The target is the 50S ribosomal protein L29 from Candidatus Peregrinibacteria, a component of the large ribosomal subunit. Its binding site spans two helical stretches and the loop that follows them.

Target sequence: MTKQTSIAELRRMQIKDLLGEIRAQEHTVSKLRLGVKLRKEKDTAKYRGEKRQLARMCTVLAEKQTEELPAQKPGSTVSVSQKSAAKHAHSPSKKS

Starting nanobody: EVQLVESGGGLVQAGGSLRLSCVASGISSSPDSMAWYRQPPGNERDWVATIAFSITLYADSVKGRFTVSRDNAKNTLYLQMNSLEPEDTATYYCWDLESDIWGQGTLVTVSS

Numbering runs sequentially along each chain, not by an antibody scheme. Every structure and effect here comes from comparing computed predictions, not from measurement.

Initially, the binder's CDR1 and CDR2 meet the target helices, including a salt bridge from Asp32 to target Arg23. CDR3 touches target Ile15, Leu19 and Pro70, while framework residues lie against target Gln65 and the loop.

## Round 1: W95Y

With W95Y in the binder's CDR3, predicted affinity increases over the starting design. The smaller aromatic ring still packs on target Pro70. Elsewhere, binder Asp100 gains a salt bridge to target Lys16 while several packing contacts disappear, so the benefit may be indirect. Tyr95 is carried forward.

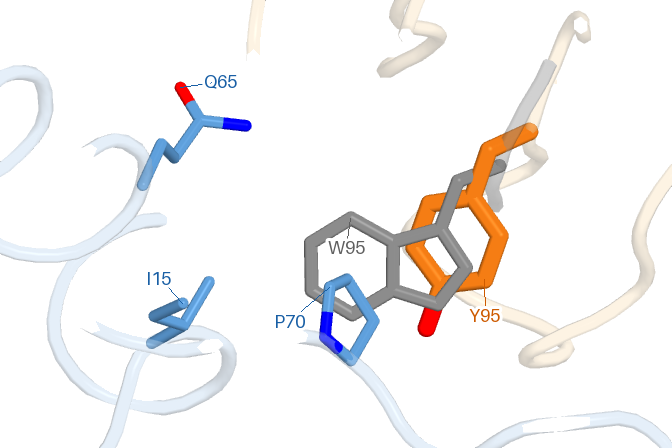
W95Y near target Ile15, Gln65 and Pro70, with the old side chain gray, the new one orange and target residues blue. Throughout, dashed lines are the polar contacts of just the one model drawn; the text counts only contacts that most of the models share.

## Round 2: L57F

For L57F in CDR2, the model expects binding to fall sharply. Phenylalanine touches target Cys58 and Leu61, as leucine does, but the binder shifts position. The ring is probably too bulky for this patch, and Leu57 stays.

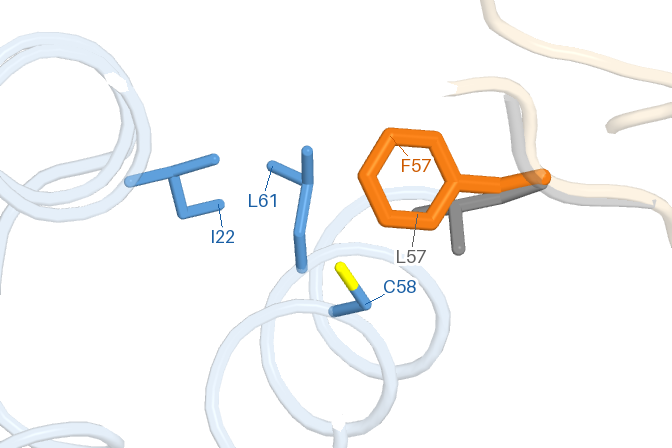
L57F near target Ile22, Cys58 and Leu61, with the old binder overlaid on the new pose.

## Round 3: T50N and S54K

This CDR2 variant is predicted to bind far less strongly than the best design so far, and has no reliable placement. Binder Thr50 and Ser54 normally hydrogen-bond to target Gln65 and Glu26, respectively. Small hydroxyl side chains may fit best here, though either mutation could be responsible.

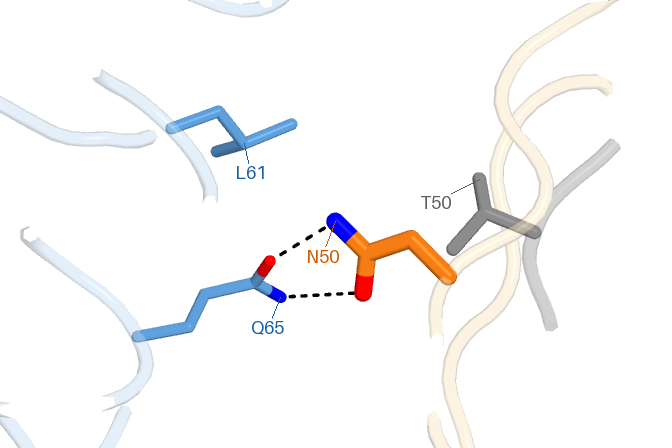
T50N near target Leu61 and Gln65.

## Round 4: F53V and L97G

With F53V and L97G, predicted affinity drops steeply and the binding mode becomes uncertain. Binder Phe53 covers target Ile22 and Arg23, and Leu97 covers target Leu19. Shrinking both plausibly removes too much hydrophobic surface from this helix.

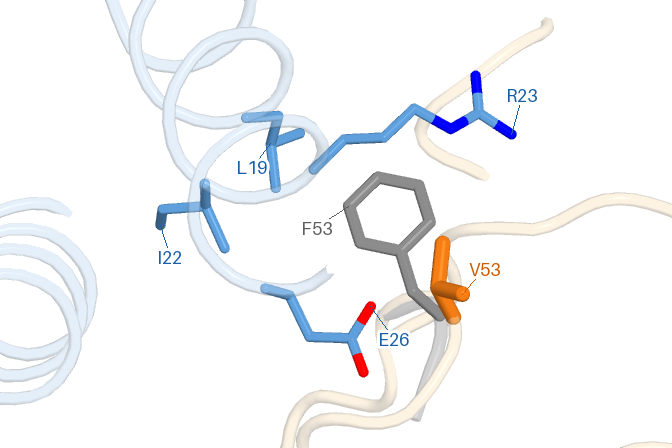
F53V overlaid on the earlier pose, near target Leu19, Ile22, Arg23 and Glu26.

## Round 5: Y95E

For Y95E, the model expects much weaker binding and cannot place the binder confidently. Tyrosine offers target Pro70 a flat ring to rest against. Glutamate substitutes a charge, which is probably costly to bury beside proline.

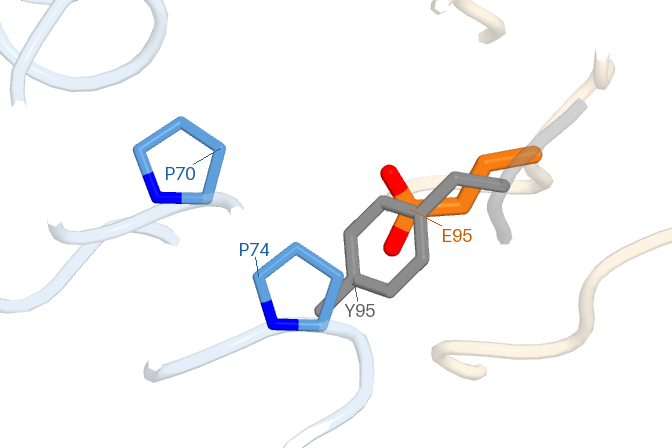
Y95E near target Pro70 and Pro74.

## Round 6: D32S and F53L

This variant is predicted to bind less strongly than the best design so far. Binder Ser32 only grazes target Arg23, losing the salt bridge. Leu53 packs on target Arg23 and Glu26 but gives up Ile22, and the binder moves. Either loss could explain the decline.

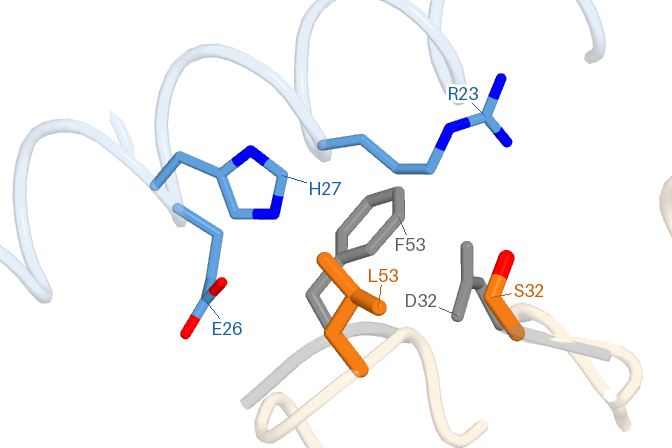
F53L and D32S near target Arg23, Glu26 and His27, with the old binder overlaid on the new pose.

## Round 7: F53D

With F53D, predicted affinity falls heavily, and no dependable pose emerges. Aspartate might seem a good partner for target Arg23, but it cannot replace the ring's packing against that residue and Ile22. This position appears to need nonpolar bulk.

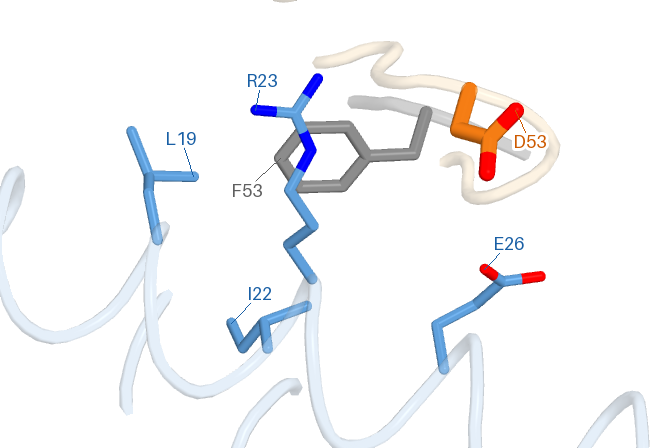
F53D overlaid on the earlier pose, near target Leu19, Ile22, Arg23 and Glu26.

## Round 8: L57I

For L57I, the model expects binding to hold about steady. Isoleucine keeps the contacts with target Cys58 and Leu61 and adds Ala62, while binder Tyr37 gains a hydrogen bond to target Gln65. Extra contacts need not bring a gain, and Leu57 remains.

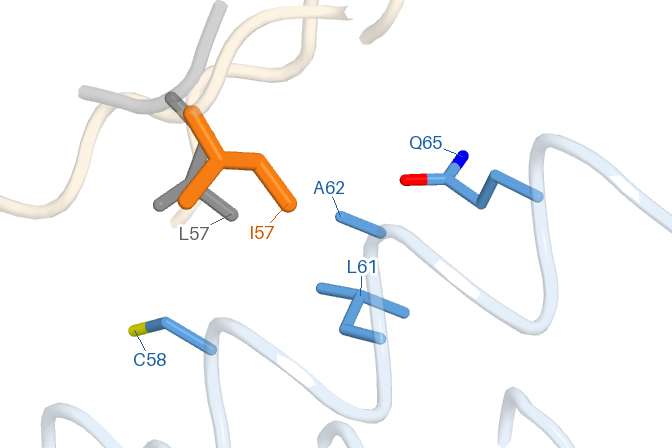
L57I near target Cys58, Leu61, Ala62 and Gln65.

## Round 9: I55Q and L97W

This variant is predicted to bind more strongly than the best design so far. Binder Ile55 rests on target Cys58, whereas Gln55 also packs on Leu54 and Glu26 and hydrogen-bonds to the latter. Binder Trp97 extends leucine's contact with target Leu19 to Ile15 and Pro70.

Both mutations bridge separate parts of the site, which may explain the gain, and nearby binder residues add contacts too. Their contributions cannot be separated, and both are carried forward.

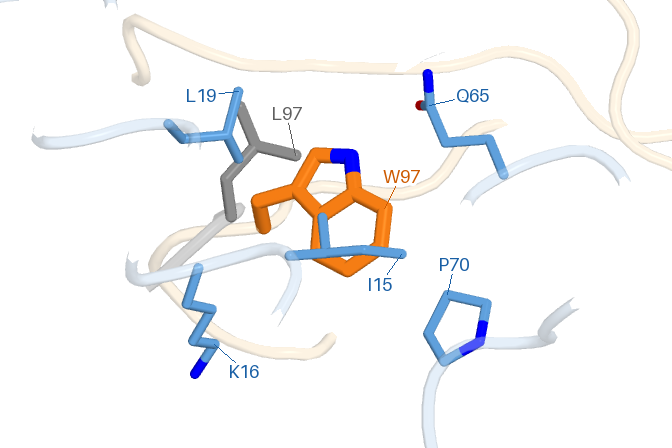
L97W near target Ile15, Lys16, Leu19, Gln65 and Pro70.

## Round 10: S29A and D100Y

With S29A and D100Y, predicted affinity roughly matches the best design so far. Binder position 29 has no consistent target contact either way. Tyr100 trades the salt bridge to target Lys16 for a hydrogen bond and packing there, plus a backbone hydrogen bond with target Lys73. The trade appears even, and neither mutation is kept.

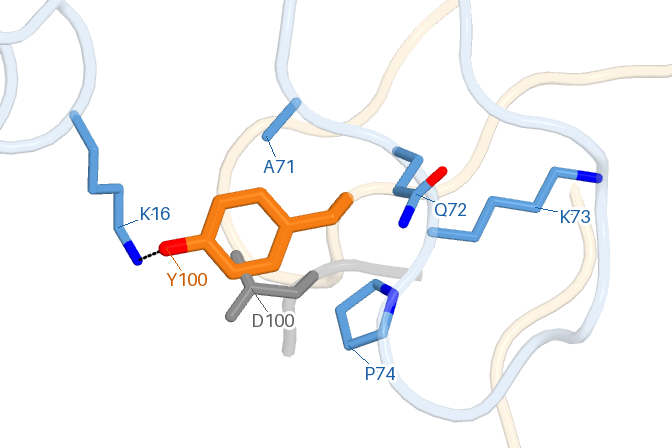
D100Y near target Lys16 and the loop from Ala71 to Pro74.

## Round 11: S33N and Y95L

For S33N with Y95L, the model expects a large fall in binding. Binder Asn33 still touches target Leu19, as serine does, but Leu95 loses hold of target Pro70. The salt bridge to target Arg23 and packing on Ile22 also disappear, despite new contacts with Gln65. Losing the ring is a plausible cause, though Asn33 may contribute.

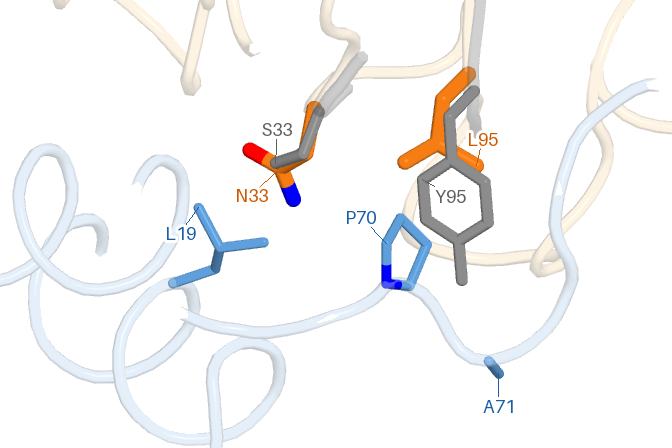
Y95L and S33N near target Leu19, Pro70 and Ala71.

## Round 12: Q55D and W97L

This variant is predicted to bind far less strongly, with no trustworthy pose. Leucine restores the smaller side chain at binder position 97, while aspartate replaces a hydrogen-bond donor to target Glu26 with a like charge. Since earlier designs tolerate Leu97, repulsion from Asp55 is the likelier culprit.

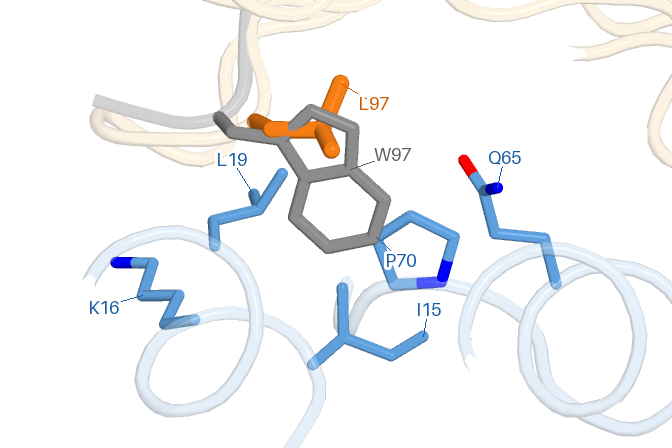
W97L overlaid on the earlier pose, near target Ile15, Lys16, Leu19, Gln65 and Pro70.

## Round 13: S33Y and S99W

With S33Y and S99W, predicted affinity decreases sharply and the placement is unresolved. Binder Ser33 sits against target Leu19, and Ser99 makes a backbone hydrogen bond to target Lys73. A large ring at either position may crowd the interface.

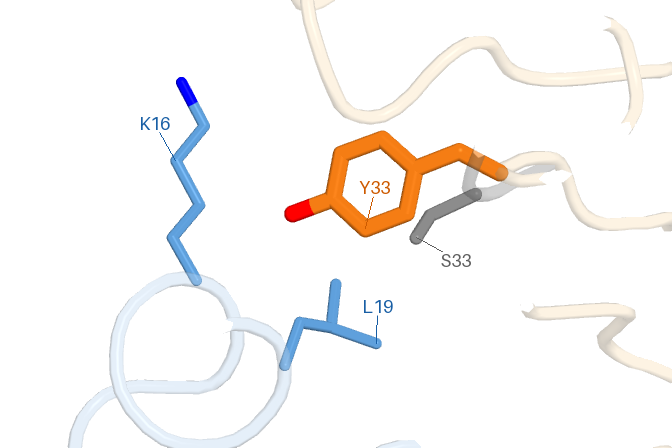
S33Y overlaid on the earlier pose, near target Lys16 and Leu19.

## Round 14: D100Y

For D100Y alone, the model expects essentially unchanged binding. The salt bridge to target Lys16 gives way to packing on target Lys73, whose long side chain can support a ring. The two seem about equivalent, so Asp100 stays.

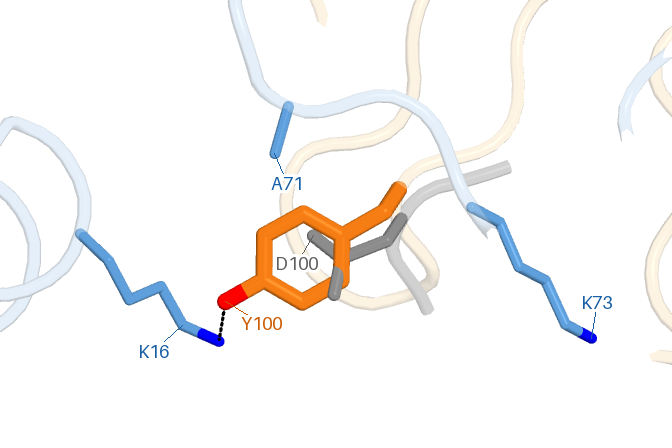
D100Y near target Lys16, Ala71 and Lys73.

## Round 15: Y95W and D100Y

This variant is predicted to bind more strongly than the best design so far. Binder Trp95 reaches beyond target Pro70 to Ala71 and Gln72. Tyr100 gives up the salt bridge to target Lys16, but packs on Lys73 and forms a backbone hydrogen bond with it.

Since D100Y alone is neutral, restoring tryptophan makes the difference here. Round 1 favors tyrosine, so the better ring apparently depends on its neighbors. Both mutations are carried forward.

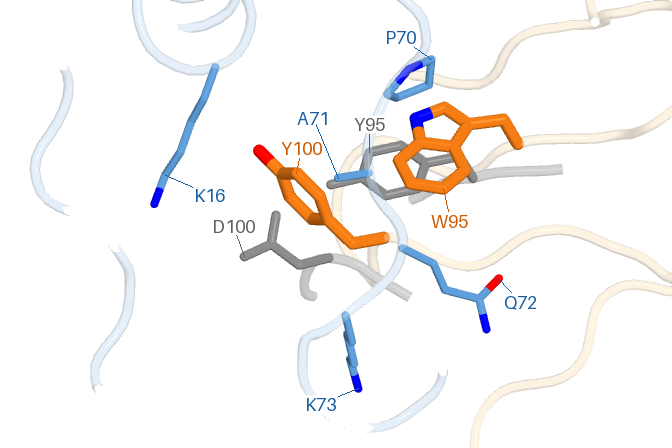
D100Y and Y95W near target Lys16, Pro70, Ala71, Gln72 and Lys73.

## Round 16: S99D

With S99D, predicted affinity stays about level. Like serine, aspartate only brushes target Lys73 and forms no salt bridge. Binder Trp97 gains a hydrogen bond to target Gln65 without evident benefit, and Ser99 is retained.

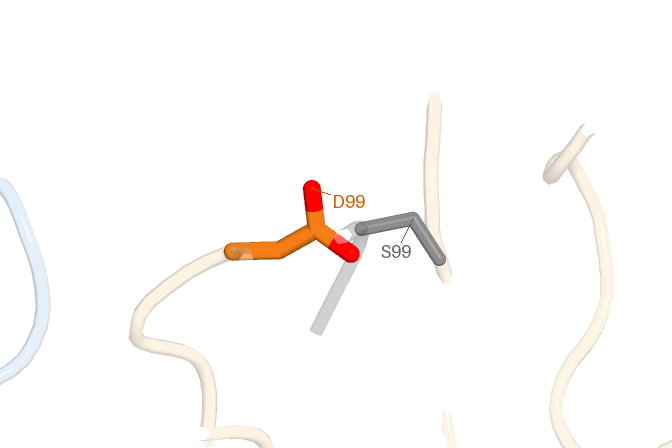
S99D, with no target residue close enough to be drawn.

## Round 17: T50D and S99N

For T50D with S99N, the model expects binding to fall steeply and finds no convincing pose. Binder Thr50 packs on and hydrogen-bonds to target Gln65, whereas Ser99 hardly meets target Lys73. Because position 99 tolerates the similarly sized aspartate, suspicion falls on losing threonine.

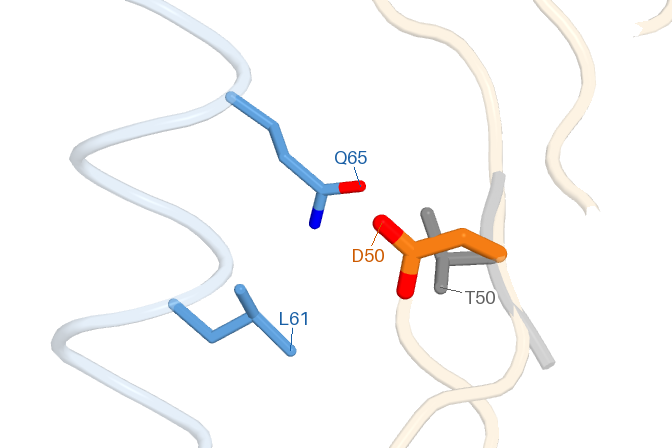
T50D overlaid on the earlier pose, near target Leu61 and Gln65.

## The best design and its lessons

The best design overall comes from round 15 and differs from the start by I55Q, L97W and D100Y. Its predicted binding is far stronger, and its interface is modelled with confidence.

Final nanobody: EVQLVESGGGLVQAGGSLRLSCVASGISSSPDSMAWYRQPPGNERDWVATIAFSQTLYADSVKGRFTVSRDNAKNTLYLQMNSLEPEDTATYYCWDWESYIWGQGTLVTVSS

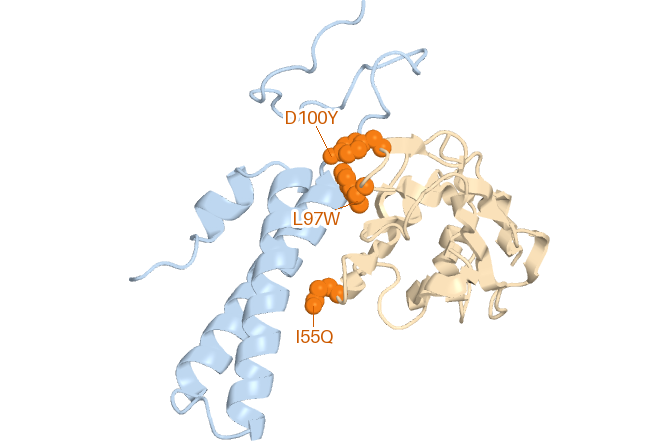
The final complex, with the target pale blue, the binder pale orange and the side chains that differ from the start as orange spheres.

Along the target helices, the predictions favor nonpolar packing edged by polar contacts. Binder Phe53 covers target Leu19, Ile22 and Arg23, and a medium aliphatic residue at position 57 suits target Cys58 and Leu61. Binder Asp32 pairs with target Arg23, Ser54 and Gln55 hydrogen-bond to target Glu26, and Thr50 and framework Trp47 hold target Gln65.

Toward the target loop, they favor aromatic rings. Binder position 95 prefers one against target Pro70, and the best combination joins Trp95 with Tyr100 on target Lys73 and Trp97 spanning target Ile15, Leu19 and Pro70.

The predictions argue against acidic residues at binder positions 53 and 95, and against phenylalanine at 57. Less certainly, because these mutations come in pairs, they discourage aspartate at 55, replacing Thr50 or Ser54, and enlarging Ser33.